# Fitting a nanobody to a helical face of a DUF465 protein

A phenylalanine juts from a helix of the target, a DUF465 domain-containing protein from Microvirga. With a second phenylalanine one turn away, it forms an aromatic patch bordered by polar and charged side chains. Every structure and outcome described here is a computed prediction, and no binding has been measured.

Target sequence: MPKSPIAQQRHHSPGFYSTIREVLHTLGNIDFQNEFDLDRVDKGVPDEELKQYIKQQIRAAHQRKRQSYVDLLHELRKQRAHQSFAA

Starting nanobody: EVQLVESGGGLVQTGGSLRLSCTASGSLSSFKRLGWYRQVPGTQYELVAGISNVDYIIYEDSVKGRFTISRDNAKNTLYLQMNSLKPEDTGMYYCAGKELGSRHSSWGQGTQVTVSS

Predicted starting complex, target first:
Amino acid sequence: MPKSPIAQQRHHSPGFYSTIREVLHTLGNIDFQNEFDLDRVDKGVPDEELKQYIKQQIRAAHQRKRQSYVDLLHELRKQRAHQSFAA
Amino acid sequence: EVQLVESGGGLVQTGGSLRLSCTASGSLSSFKRLGWYRQVPGTQYELVAGISNVDYIIYEDSVKGRFTISRDNAKNTLYLQMNSLKPEDTGMYYCAGKELGSRHSSWGQGTQVTVSS
Repeated sequence: MPKSPIAQQRHHSPGFYSTIREVLHTLGNIDFQNEFDLDRVDKGVPDEELKQYIKQQIRAAHQRKRQSYVDLLHELRKQRAHQSFAA
Repeated sequence: EVQLVESGGGLVQTGGSLRLSCTASGSLSSFKRLGWYRQVPGTQYELVAGISNVDYIIYEDSVKGRFTISRDNAKNTLYLQMNSLKPEDTGMYYCAGKELGSRHSSWGQGTQVTVSS
């Protein structure tokens, strides 16, 4: 299964755009999962100050994970633009 | 505050099915998101399935293809259809949701699911 965006982007094939779609779907899943992770803290942590600290850590970790996929999406879009221009 | 009440848990053999229900005391449509969690005592709450107010759905990997989350806004009820149950599905199952405008999520008291071999 090609997971490398660069290797997948080398040809004019129907799969080119499915890689961008897959990254967007993963971003959506990560974002939605993070909201449930925050809700879980509401149940498991009674102290309000600790609750807010833990939620802040969850949000920070989410942003770091999310950023790696945003960077990947940016690289895929650059490769798509170069292929369209060259064709 | 809208209250959530779970029902439908019980004892079932491996390979069996159960349908959990979660009834809201108010309008289920006021929830931005709803979900089912499970817990074995002494462990963290595990998200089983979640659904947004626009029907975006996620599942925990181990239940994909076996469990189905759904909702009926007219009955103010959230469902979890559990098929092909396994002993590792045993736990206390909670309905939880985040209402629009609420600071914190609302949680039910849970319903026990026990899957015997």

Numbering is sequential along each chain and follows no antibody scheme. Each trial makes one substitution in the running best, initially the starting nanobody, and is judged against it.

## The margins of the contact

Trial 1. The binder's Ile51, in CDR2, only grazes the target's Phe32 and Phe36. Is I51F beneficial, detrimental or neutral?

Result: Predicted to be strongly detrimental. The variant has no reliable bound position. Since isoleucine contributes so little contact, the larger ring may be disturbing the shape of CDR2.

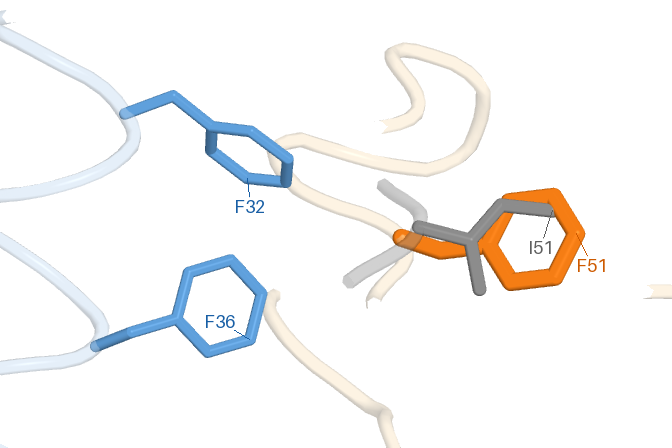
I51F is overlaid on the earlier pose, with the old side chain gray, the new one orange and the target's Phe32 and Phe36 blue. Each close-up shows one of several predicted models, with close polar atoms joined by dashes; the text goes by what most predictions agree on, which may be fewer bonds.

Trial 2. The binder's Arg103, in CDR3, has no consistent contact with the target. Is R103W an upgrade or a downgrade?

Result: A large predicted downgrade. No convincing complex forms, and the old residue's contacts do not explain why.

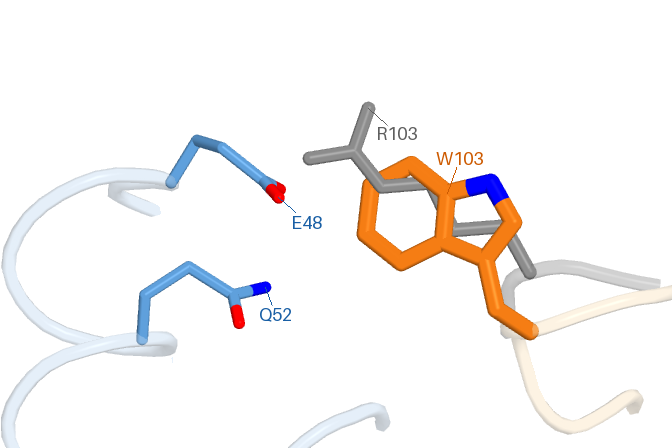
R103W is overlaid on the earlier pose, with the target's Glu48 and Gln52.

## CDR1 and the acidic edge

Trial 3. The binder's Leu34, in CDR1, brushes the target's Phe36. In which direction, if any, does L34M move binding?

Result: Upward: predicted binding improves, and L34M is carried forward. Met34 also just brushes Phe36. Elsewhere, the binder's Ile58 gains contact with the target's Asn29, and its Lys98 forms a salt bridge with the target's Asp39, while the backbone of its Tyr45 loses a hydrogen bond to the target's Arg40. The benefit is probably indirect, through the way neighboring residues settle.

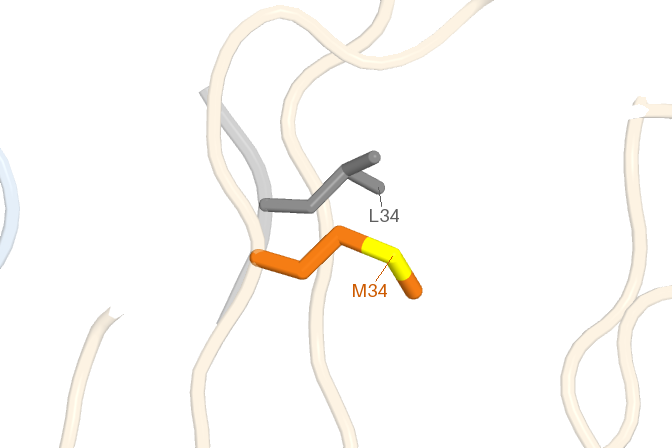
L34M is shown with no target residue near enough to draw.

Trial 4. The binder's Arg33, in CDR1, lies against the target's Phe32, Glu35 and Phe36 and forms salt bridges with Glu35 and Asp39. Would R33K bind more weakly than the running best, or more strongly?

Result: Far more weakly, by prediction. The variant cannot be placed with confidence. Lysine keeps the charge, so the site seems also to need arginine's broad guanidinium group, which can span neighboring carboxylates.

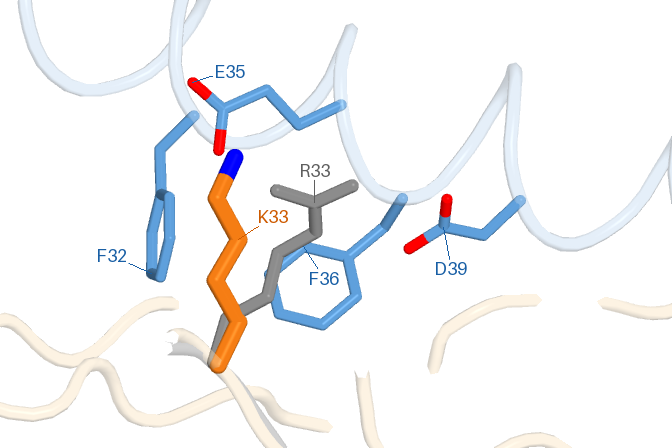
R33K is overlaid on the earlier pose, with the target's Phe32, Glu35, Phe36 and Asp39.

Trial 5. R33Y offers the same aromatic and acidic target residues a phenol ring in place of arginine. Would ordering it give you a better binder?

Result: No, a much worse one is predicted, with no dependable binding mode. A ring could suit the phenylalanines, but it cannot replace the salt bridges.

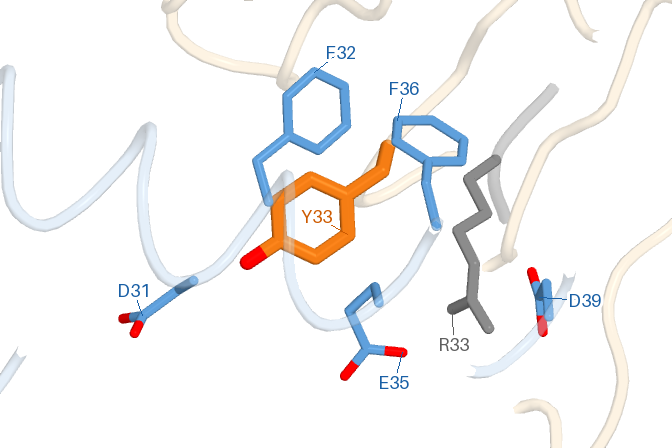
R33Y is shown with the target's Asp31, Phe32, Glu35, Phe36 and Asp39.

## CDR2 along the helix

Trial 6. The binder's Tyr56, in CDR2, rests on the target's Gly28 and Phe32 and hydrogen bonds to the side chain and backbone of Asn29. Which label fits Y56G: beneficial, detrimental or neutral?

Result: Severely detrimental in the prediction. The docking becomes uncertain, probably because glycine removes the side chain that makes these contacts and may also loosen the loop.

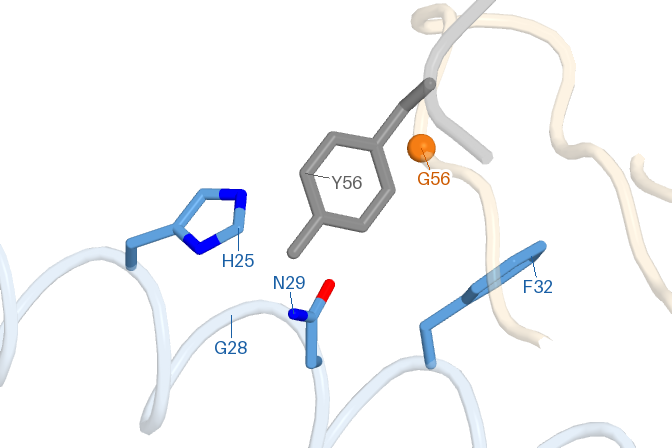
Y56G is shown with the target's His25, Gly28, Asn29 and Phe32.

Trial 7. Y56R replaces that tyrosine, beside the target's Gly28, Asn29 and Phe32, with a long, charged side chain. For binding, is it an upgrade or a downgrade?

Result: A predicted upgrade, and the running best becomes L34M/Y56R. Arg56 still rests on Gly28 and Phe32 and hydrogen bonds to Asn29, but its backbone partner is now the target's His25. The binder's Lys98 loses its salt bridge to the target's Asp39. Arginine plausibly preserves the packing while carrying hydrogen bond donors farther along the helix.

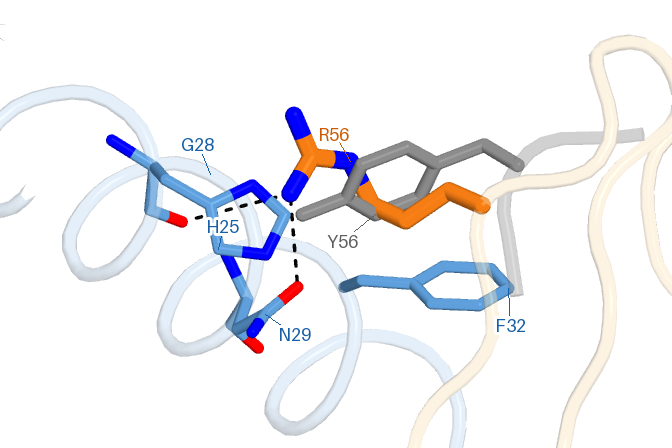
Y56R is shown with the target's His25, Gly28, Asn29 and Phe32.

Trial 8. The binder's Ser52, in CDR2, sits against the target's Phe32. Which way, if either, does S52K shift binding?

Result: No clear shift is predicted, and serine stays. Lys52 touches Phe32 too but gains no partner, suggesting that its flexible chain is accommodated without adding much.

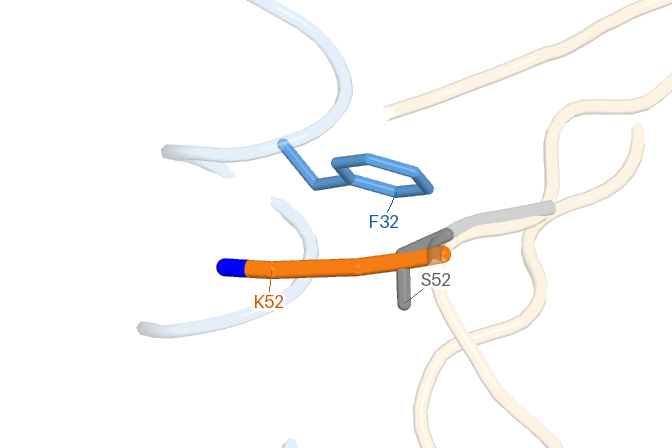
S52K is shown with the target's Phe32.

Trial 9. The binder's Ile58, in CDR2, nestles among the target's Asn29, Phe32, Gln33 and Phe36. Would I58Y bind more weakly or more strongly than the running best?

Result: More weakly, as modelled. Tyr58 stays against Phe32 and Gln33 and adds a hydrogen bond to Gln33, but loses touch with Asn29 and Phe36. The new bond apparently does not repay the lost packing.

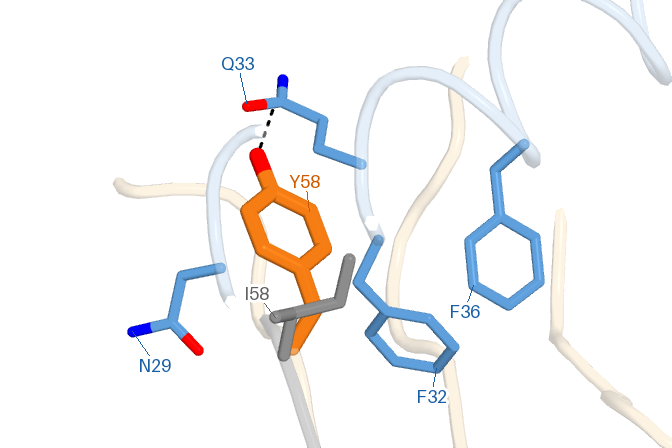
I58Y is shown with the target's Asn29, Phe32, Gln33 and Phe36.

Trial 10. I58N puts a small amide where isoleucine meets those same target residues. Would ordering this variant get you a better binder?

Result: No, a far worse one is expected. No trustworthy arrangement of the chains emerges. Asparagine is probably too polar to cover the phenylalanines as isoleucine does.

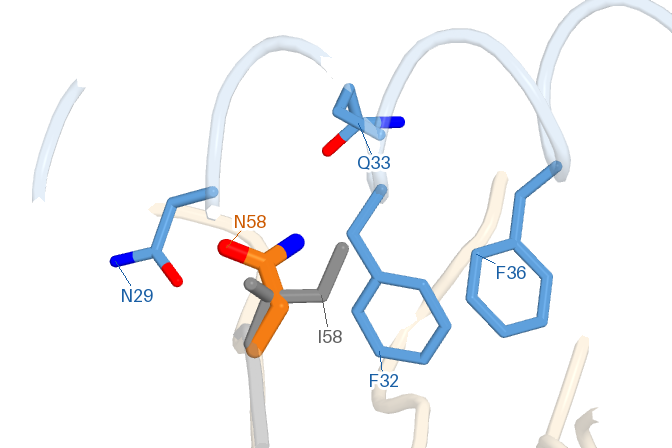
I58N is overlaid on the earlier pose, with the target's Asn29, Phe32, Gln33 and Phe36.

## Across the binding loops

Trial 11. The binder's Leu100, in CDR3, makes no lasting target contact. Is L100I beneficial, detrimental or neutral?

Result: Neutral in the prediction, so leucine stays. Ile100 likewise finds no regular partner. The salt bridge from the binder's Lys98 to the target's Asp39 returns without evident benefit, suggesting that it matters little.

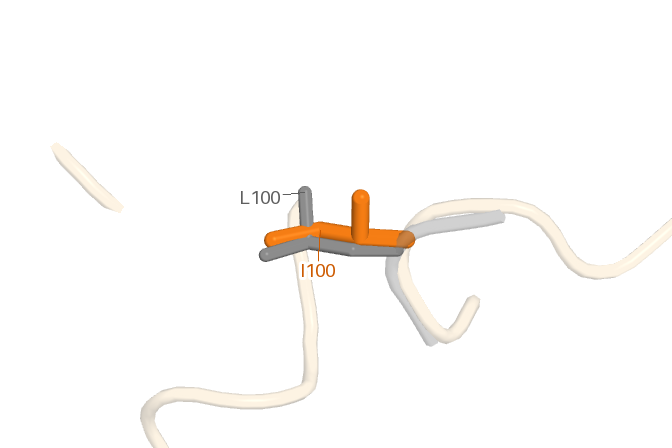
L100I is shown with no target residue near enough to draw.

Trial 12. The binder's Gly50, in CDR2, lightly touches the target's Phe32 and Phe36. Is G50V an upgrade or a downgrade?

Result: A steep computed downgrade, leaving the complex poorly defined. Glycine's lack of a side chain may provide room for the target's rings, which valine would crowd.

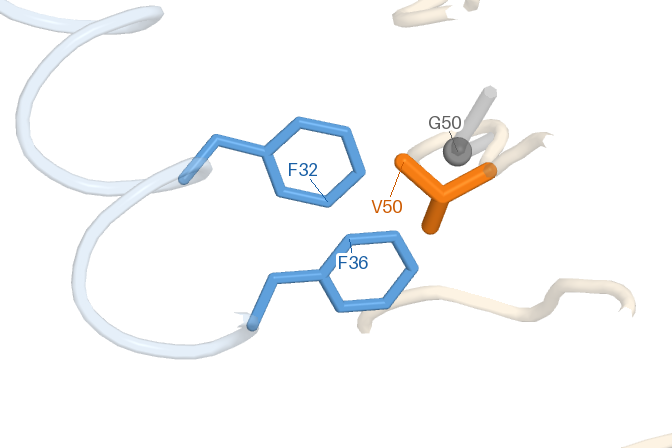
G50V is shown with the target's Phe32 and Phe36.

Trial 13. R33N puts a short, neutral residue where the binder's arginine meets the target's Phe32, Glu35, Phe36 and Asp39. In which direction, if any, does binding move?

Result: Downward: predicted binding deteriorates sharply. Asn33 still touches the phenylalanines, and the binder's Arg56 gains a hydrogen bond to the target's His25, but the salt bridges to Glu35 and Asp39 are gone. Taken with R33K and R33Y, this suggests that the position needs arginine's charge, reach and shape together.

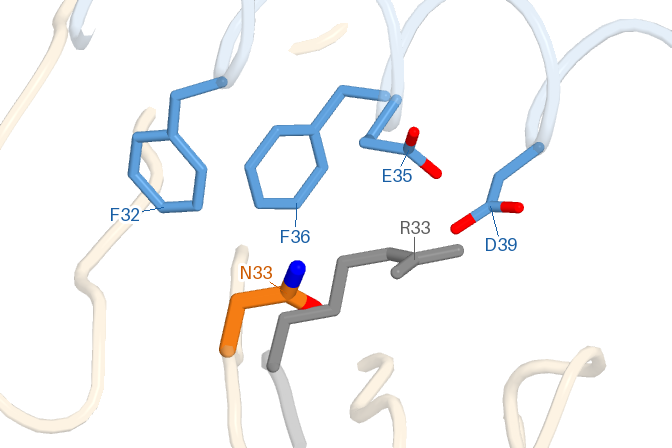
R33N is shown with the target's Phe32, Glu35, Phe36 and Asp39.

Trial 14. The binder's Arg56 lies over the target's Gly28 and Phe32 and hydrogen bonds to Asn29 and the His25 backbone. Would R56A bind more weakly or more strongly?

Result: Much more weakly, according to the prediction, with no settled placement. Alanine, like glycine, is presumably too short to reach the surface that tyrosine and arginine engage.

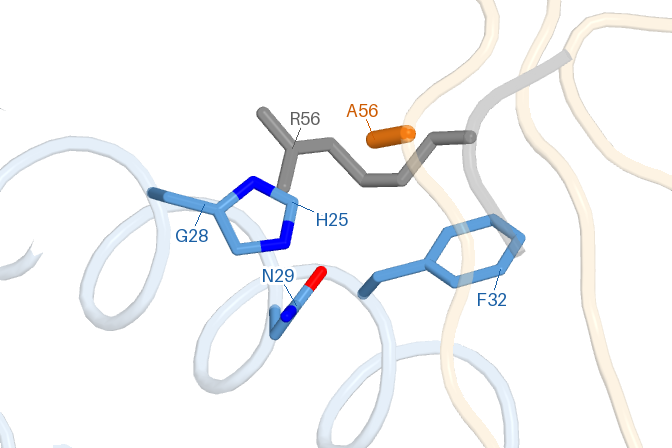
R56A is shown with the target's His25, Gly28, Asn29 and Phe32.

Trial 15. The binder's Met34 makes only glancing contact with the target's Phe36. Would ordering M34F give you a better binder than you have now?

Result: No, a roughly equivalent one is predicted, and methionine stays. Phe34 has the same marginal contact, consistent with a position that acts indirectly and has room for a ring.

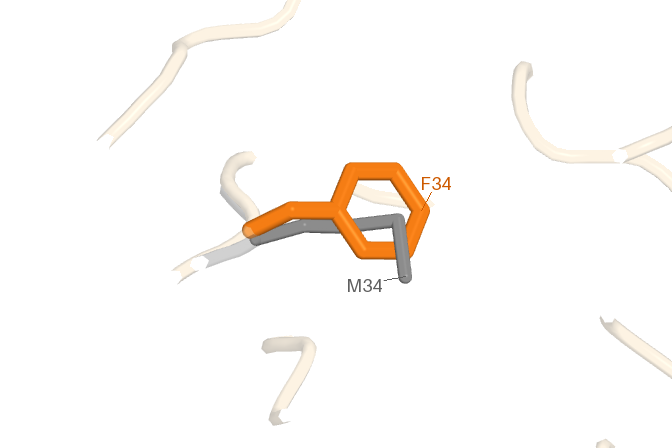
M34F is shown with no target residue near enough to draw.

## Beside the target's Phe32

Trial 16. S52F introduces an aromatic ring where the binder's serine touches the target's Phe32. Is this substitution beneficial, detrimental or neutral?

Result: Computed to be highly detrimental. The nanobody finds no clear seat on the target. A rigid ring may be unable to bend out of a tight space as lysine can.

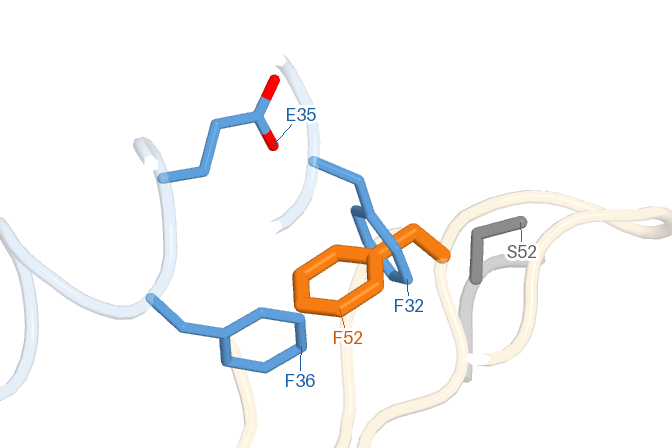
S52F is overlaid on the earlier pose, with the target's Phe32, Glu35 and Phe36.

Trial 17. S52R exchanges the same serine, next to the target's Phe32, for arginine. Is that an upgrade or a downgrade?

Result: Neither; the prediction is a sideways move, and serine stays. Arg52 keeps the Phe32 contact and adds a salt bridge to the target's Glu35. The cost of ordering and desolvating a long, charged side chain may cancel that gain.

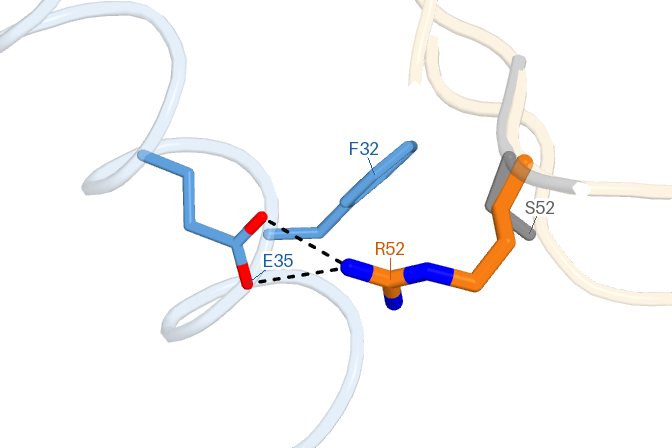
S52R is shown with the target's Phe32 and Glu35.

Trial 18. S52Y keeps a hydroxyl at the binder position facing the target's Phe32, but mounts it on a ring. Which way, if either, does binding go?

Result: Downward, with a large predicted loss and no credible bound arrangement. As with S52F, rigid bulk is the likely problem, and the hydroxyl does not compensate.

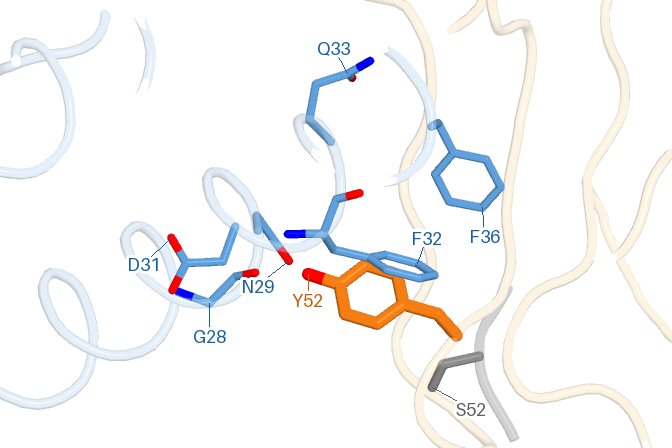
S52Y is overlaid on the earlier pose, with the target's Gly28, Asn29, Asp31, Phe32, Gln33 and Phe36.

Trial 19. S52V places a compact hydrophobic side chain where serine meets the target's Phe32. Would it bind more weakly than the running best, or more strongly?

Result: Far more weakly, as computed, and its position on the target is uncertain. Valine branches right beside the backbone. Width near the backbone may therefore matter more here than length, since serine, lysine and arginine are all slender there.

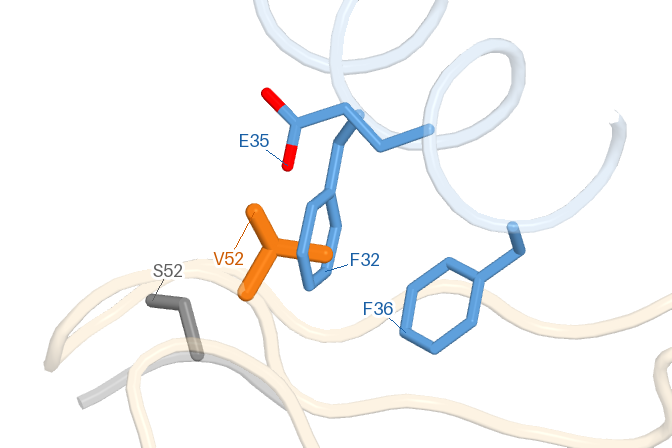
S52V is overlaid on the earlier pose, with the target's Phe32, Glu35 and Phe36.

## The whole interface

The best design overall is L34M/Y56R. It is predicted to bind far better than the starting nanobody, although confidence in its modelled interface is moderate.

Final sequence: EVQLVESGGGLVQTGGSLRLSCTASGSLSSFKRMGWYRQVPGTQYELVAGISNVDRIIYEDSVKGRFTISRDNAKNTLYLQMNSLKPEDTGMYYCAGKELGSRHSSWGQGTQVTVSS

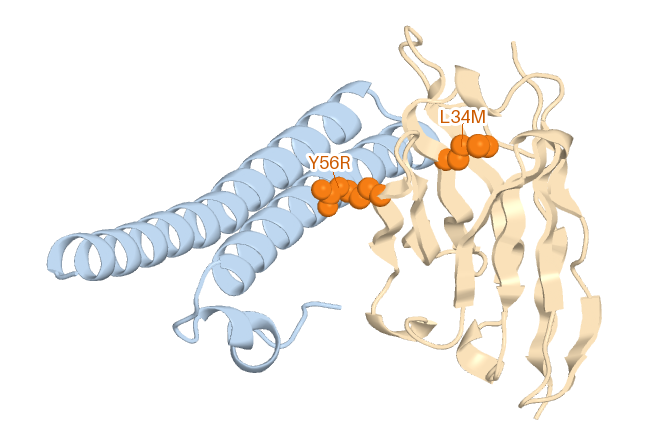
The final complex is shown with the target pale blue, the binder pale orange and the L34M/Y56R side chains as orange spheres.

The predictions favor a binder that covers the target's Phe32 and Phe36 and pairs with the polar groups on either side. At binder position 33 they favor arginine, which lies against the rings and bridges to the target's Glu35 and Asp39. Position 56 calls for a long side chain that both packs and hydrogen bonds, with arginine ahead of tyrosine. At position 58, hydrophobic isoleucine is preferred to tyrosine or asparagine. Methionine or phenylalanine at position 34 appears to help indirectly.

The binder's framework completes the modelled interface. Its Tyr37 and Leu47 meet the target's Phe36, its Tyr37 and Gln44 engage the target's Arg40, and its Tyr45 and Trp107 lie against the target's Lys43. From CDR3, Ser105 hydrogen bonds to the target's Asp39. No trial varies these positions, so their preferences remain open.

The predictions favor keeping the binder's Gly50 and Ile51, with a side chain at position 52 that is slender near the backbone: serine, lysine or arginine. They argue against valine or aromatic rings at 52, against shortening residue 56, and against replacing Arg33, even with lysine. They also disfavor tryptophan at 103, a reminder that a residue without a regular target contact is not necessarily free to change.